Client: The target is a putative pterin-4-alpha-carbinolamine dehydratase from Cellulophaga: MEALSILEIERILEQLDGWEYIDGAIETSFQFENFKEAFTIMTRIAFECEAQGHHPDWSNVYNSLHIRLNTHDVEGVTEKDFRLARAIESIVDSE

The starting design is an 89-residue minibinder: SLEEVMAELRELLQQFADAVEAGDKEAAMEALHEIMFLYLRAKNPGEMEAAVESDEEFNRRFDELTDKLEELMGDEPPVFTFSAADANQ

The predicted pose of the binder on its target:
Amino acid sequence: MEALSILEIERILEQLDGWEYIDGAIETSFQFENFKEAFTIMTRIAFECEAQGHHPDWSNVYNSLHIRLNTHDVEGVTEKDFRLARAIESIVDSE
Amino acid sequence: SLEEVMAELRELLQQFADAVEAGDKEAAMEALHEIMFLYLRAKNPGEMEAAVESDEEFNRRFDELTDKLEELMGDEPPVFTFSAADANQ
């Protein structure tokens, strides 16, 4: 798996609302009603991360979830990052 | 094994419960961190997810405890962080 070029990243991001390319990663934030809902979604995301073998840097403050994805081995963004980002969007949308 | 992991999860739930009952915000967050860390290391994530979802007593108790945690935290929102490196340990 090789790091994607900025042009490729920007093309893919056109189809992925709410995500931005920042400092070698793609990032987004989600807001939920409360901590319980945020943690429930994080739990579902955690299982998906293990299923794909790929994990974000992520943080939660109460009802807010911030997600940052890159592929550490190549110090950049790859198709693994976008595959996981799409799965995360699907999990959040299924609330 | 899945049985061993679920037993560990239930032990962590008890630690979470004890911390919430004691009003120990830091211990409660540590227990939640360990629970999420357990999920992030699941060897068979599909099987573990199904087991967790089907454990009605765990889910009922977890819902009650997270409600109590939110009341306890009041002005101090829960803060939760994980890195990609944590998942590979």

Where does it sit?

Consultant: Its helices cover a helical target surface bearing F35, F39 and F47, while its short strand pairs with the target strand around W58 and N60. The structures, and every verdict on whether a mutation helps or harms binding, are computed rather than measured.

Client: What does A27→G do? The binder's A27, in helix 2, has no stable target contact.

Consultant: Predicted binding is essentially unchanged, and glycine makes no contact either. Only improvements are carried forward, so the starting design remains the parent.

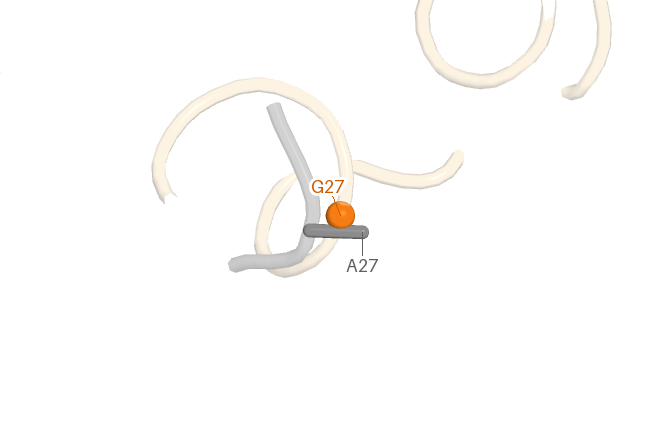
A27→G, with no target residue near enough to draw; close-ups show old side chains gray, new ones orange and target residues blue. Throughout, dashed lines are the polar contacts of just the one model drawn; only those that persist from model to model count as bonds in the text.

Client: And E70→L, in helix 4? The glutamate rests against target F35 and hydrogen-bonds to the backbone of F35 and K36.

Consultant: This variant outperforms in silico and becomes the parent. Leucine gives up those hydrogen bonds but stays against F35, now joined by binder T66, and binder L40 gains a backbone hydrogen bond to target H55. A nonpolar neighbor probably suits the F35 ring better than a charged one.

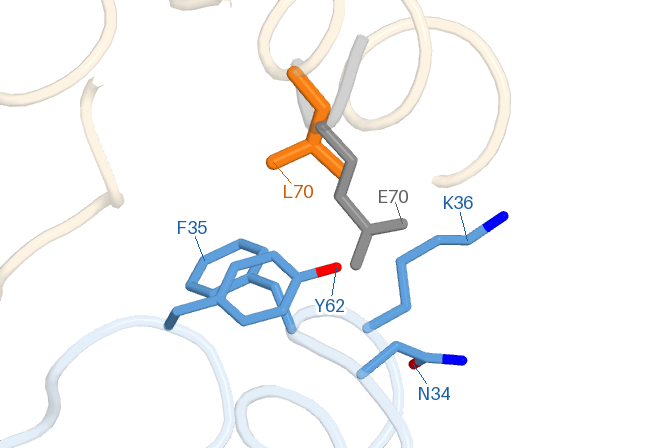
E70→L beside target N34, F35, K36 and Y62.

Client: What about A87→Q? This helix 5 alanine touches target H55.

Consultant: It is level with the parent by the score and is not kept. Glutamine still meets H55, and binder S83 gains a hydrogen bond to target D57, without evident benefit.

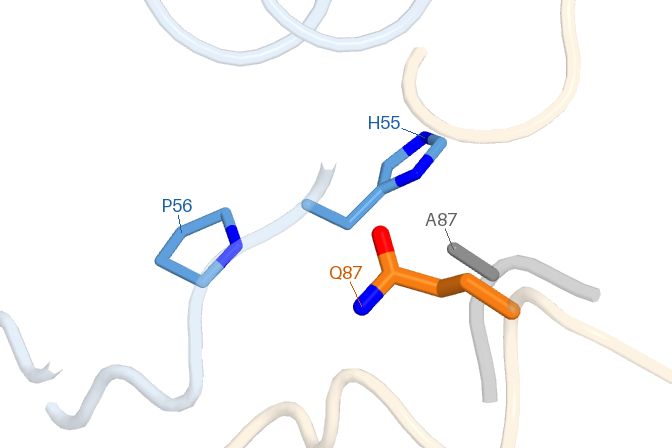
A87→Q beside target H55 and P56.

Client: And A84→L, in the same helix? The alanine touches target H55, and its backbone hydrogen-bonds to P56 and D57.

Consultant: Predicted binding is sharply reduced. Leucine contacts H55 and P56, but the backbone bond to P56 disappears, as does binder L40's bond to H55. The extra bulk probably prevents the backbones from approaching closely.

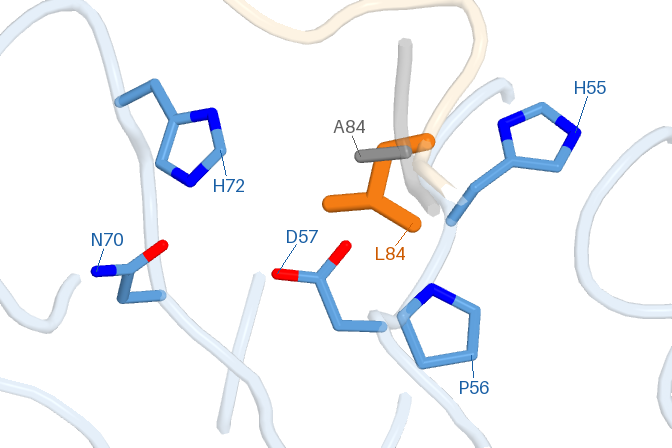
A84→L among target H55, P56, D57, N70 and H72.

Client: How does A42→H fare? That loop alanine lies against target F47.

Consultant: It is far inferior by the score. Histidine leaves F47 and only grazes target E50, while binder L40 loses its hold on target H55 and W58. The ring may be too large here, displacing its neighbors.

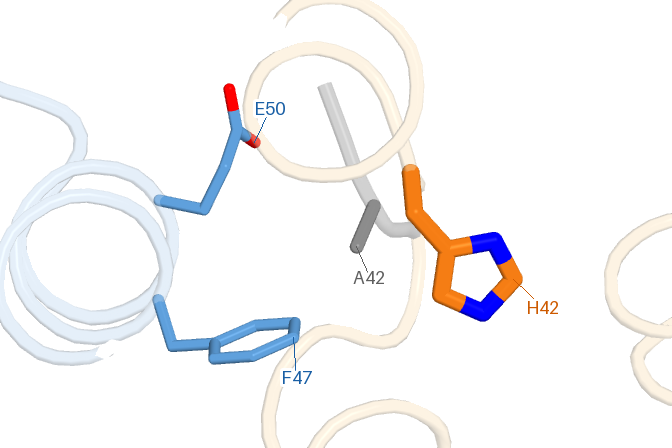
A42→H near target F47 and E50.

Client: What of E49→D/A87→L? E49, in helix 3, contacts target F47, and A87 contacts target H55.

Consultant: The pair underperforms badly in silico. Both contacts persist, and aspartate adds a salt bridge to target R44, so the contacts don't explain the drop. Neither mutation can be blamed individually.

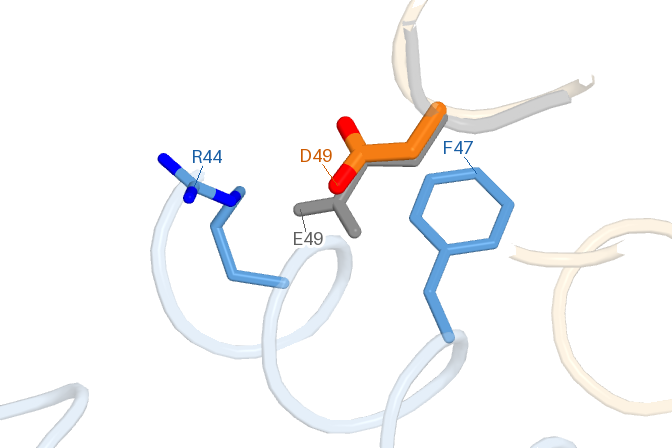
E49→D beside target R44 and F47.

Client: And G46→R? This helix 3 glycine has no lasting target contact.

Consultant: Predicted binding is improved, and R46 joins L70 in the parent. Arginine forms a salt bridge with target E48, apparently reaching an unused charge without disturbing other contacts.

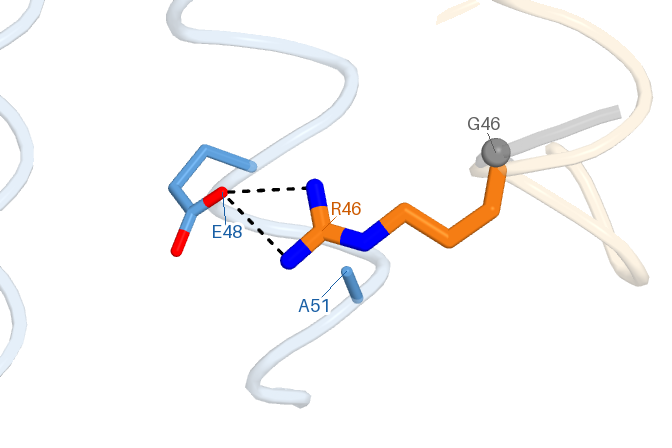
G46→R beside target E48 and A51.

Client: What about L40→Q/R41→F, in helix 2? L40 lies against target A46 and W58, with a backbone hydrogen bond to H55, while R41 just brushes target E50.

Consultant: The variant is superior by the score, so both mutations enter the parent. Glutamine keeps leucine's contacts and adds a hydrogen bond to W58, phenylalanine settles against H55, and binder S83 bonds to target D57. The added polar bonds, the ring contact or both could be responsible.

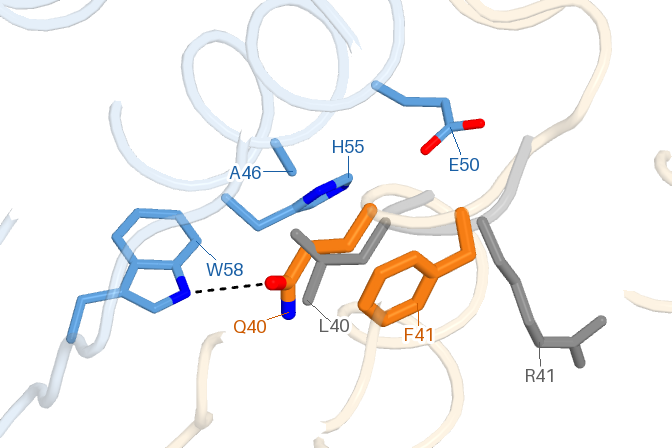
L40→Q/R41→F among target A46, E50, H55 and W58.

Client: Then F41→K, replacing that ring beside target H55?

Consultant: Predicted binding is reduced. Lysine only skims target E50 and the S83 bond is lost, although binder A42 and A84 pick up contacts. This suggests that phenylalanine contributes in its own right.

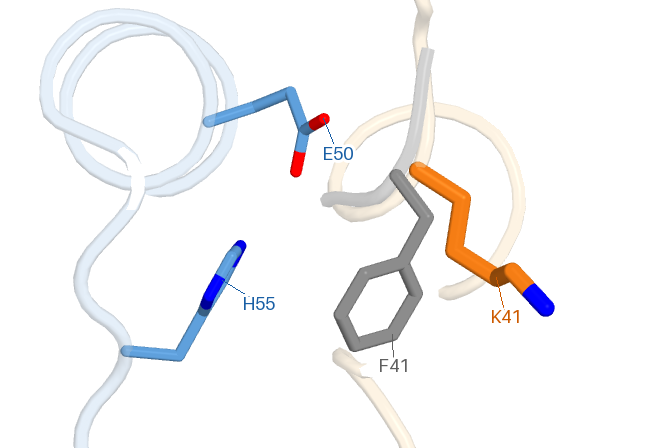
F41→K near target E50 and H55.

Client: And Q40→M/A84→V? Q40 engages target A46, H55 and W58, and A84's backbone bonds to target P56 and D57.

Consultant: In silico, it underperforms by a wide margin. Methionine touches all three partners but lacks the hydrogen bond to W58, and valine contacts P56 but loses the backbone bond to it. That echoes leucine at 84 and suggests crowding, though either mutation could be at fault.

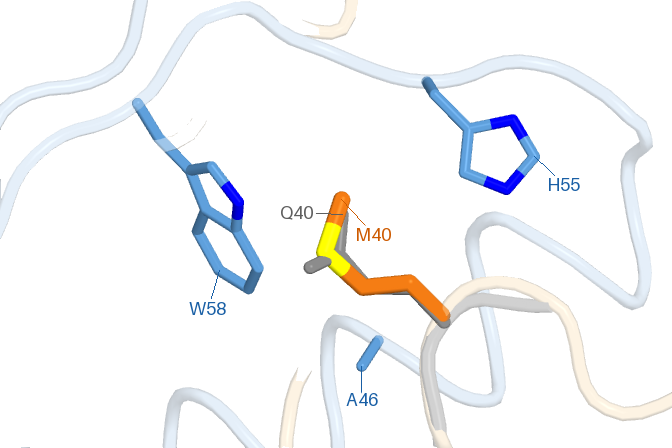
Q40→M beside target A46, H55 and W58.

Client: How about D67→A/V79→T? D67, in helix 4, forms a salt bridge with target K36, and V79, in the strand, lies against target V61.

Consultant: It is inferior by the score. Alanine loses the bridge, and binder T66 leaves K36 as D63 comes into contact with it. Threonine makes only glancing contact with target N60 and V61. Lost charge pairing or looser strand packing could each account for it.

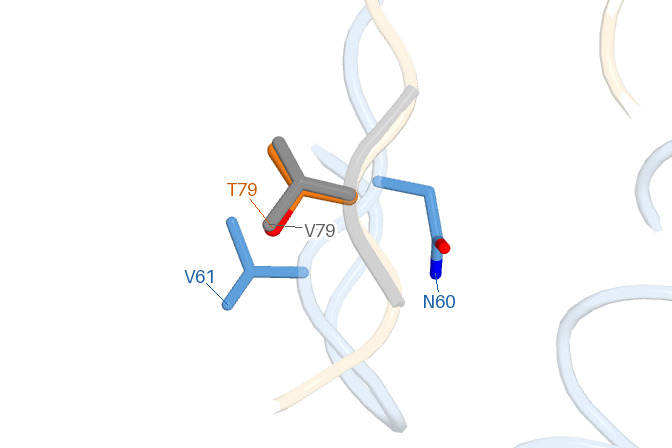
V79→T beside target N60 and V61.

Client: What does S54→R do? This helix 3 serine has no consistent target partner.

Consultant: Predicted binding stays about the same, and the parent stands. Unlike the arginine at 46, this one finds no partner, suggesting that positive charge alone is not enough.

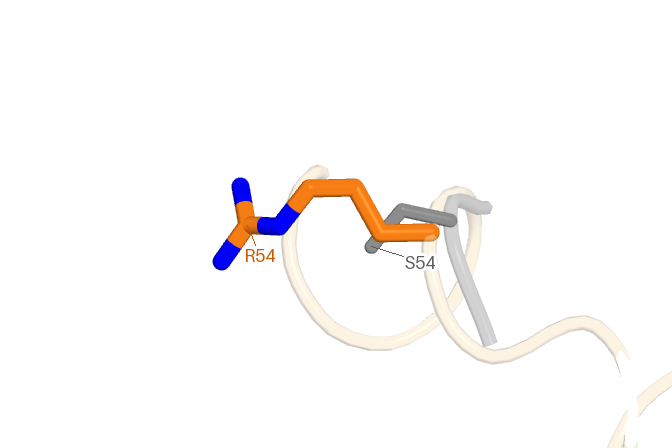
S54→R, with no target residue near enough to draw.

Client: And A87→I, at the alanine touching target H55?

Consultant: It underperforms in silico. Isoleucine still touches H55, but binder F41 no longer does. Since glutamine is tolerated here, albeit in a parent without F41, the trouble may be branching or competition with that ring rather than size alone.

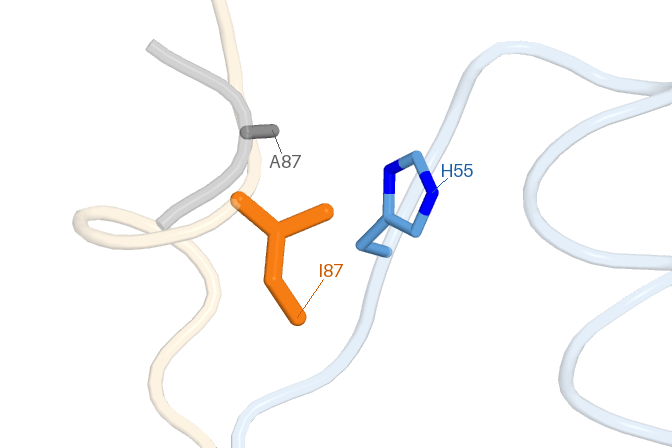
A87→I beside target H55.

Client: What about T81→Y? This strand threonine rests on target S59.

Consultant: The score shows no real difference, so threonine stays. Tyrosine keeps the same contact, and its ring seems to add nothing.

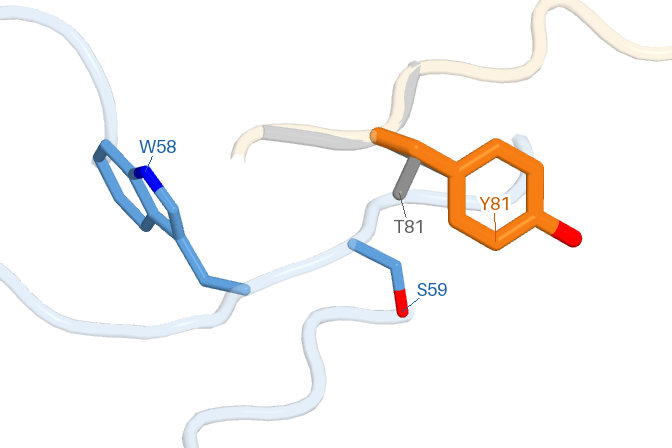
T81→Y beside target W58 and S59.

Client: And P45→N/P78→F? P45, in helix 3, nestles against target F47, E50 and A51. P78, just before the strand, touches target F35 and Y62 and shares a backbone hydrogen bond with Y62.

Consultant: Predicted binding is greatly reduced. The variant cannot be placed reliably on the target, so its contacts are unknown. The prolines may supply rigidity as well as packing, but their roles aren't separated.

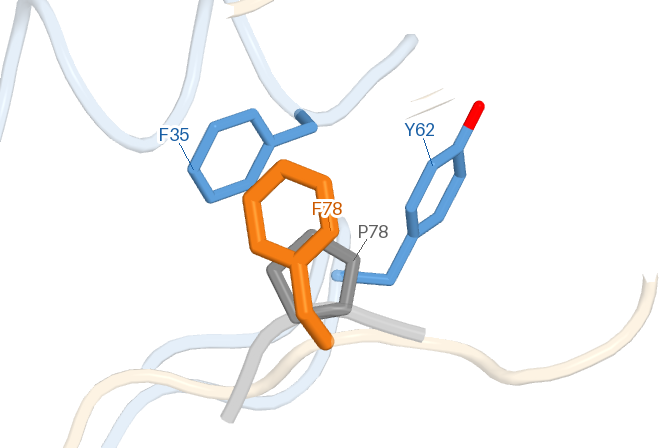
P78→F near target F35 and Y62, with the variant laid onto the parent's pose.

Client: What of P77→E? This loop proline contacts target V61.

Consultant: Predicted binding is effectively unchanged, so the mutation is not adopted. Glutamate touches target V61 and Y62, suggesting that this position doesn't depend on proline's ring.

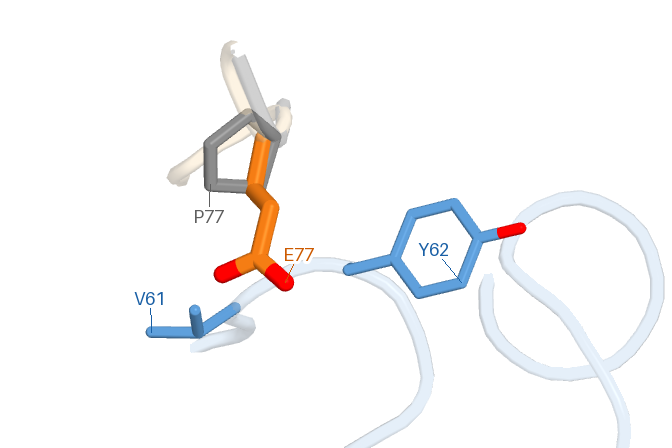
P77→E beside target V61 and Y62.

Client: Which design is best overall?

Consultant: The one carrying L40→Q/R41→F/G46→R/E70→L. It is far superior to the start by the score, and its interface is predicted with confidence. Its sequence is: SLEEVMAELRELLQQFADAVEAGDKEAAMEALHEIMFLYQFAKNPREMEAAVESDEEFNRRFDELTDKLLELMGDEPPVFTFSAADANQ

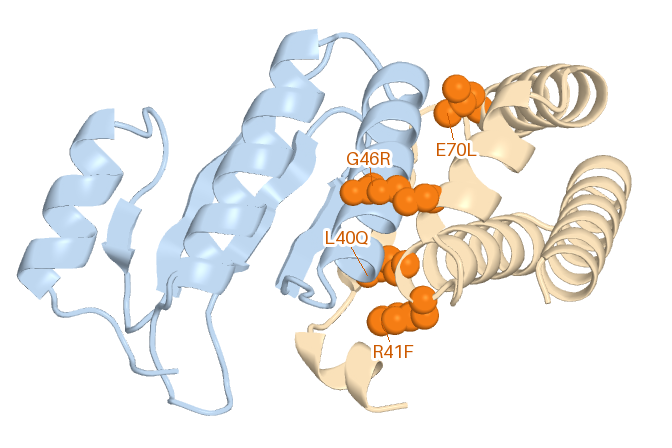
The final complex, with the target pale blue, the binder pale orange and side chains that differ from the start as orange spheres.

Client: So what does this target want from a binder?

Consultant: The predictions favor nonpolar cover for its phenylalanines: binder L32, M36, F62, L70 and F80 over target F35 and F39, and binder Y39, P45 and M48 around target F47. They also favor backbone pairing from binder P78, F80, F82 and A84 to target Y62, N60, W58 and P56, respectively.

Around that core, they prefer arginine at 46 facing target E48, and glutamine at 40 together with an aromatic ring at 41, facing target W58 and H55. An acid at 67 for target K36 and valine at 79 for target V61 look worth keeping, though that evidence comes from a joint change.

They argue against bulk at binder positions 42 and 84, branched nonpolar side chains at 87, and replacing the prolines at 45 and 78 together. Positions 27, 54, 77 and 81 each tolerate the one mutation tried, with no predicted gain.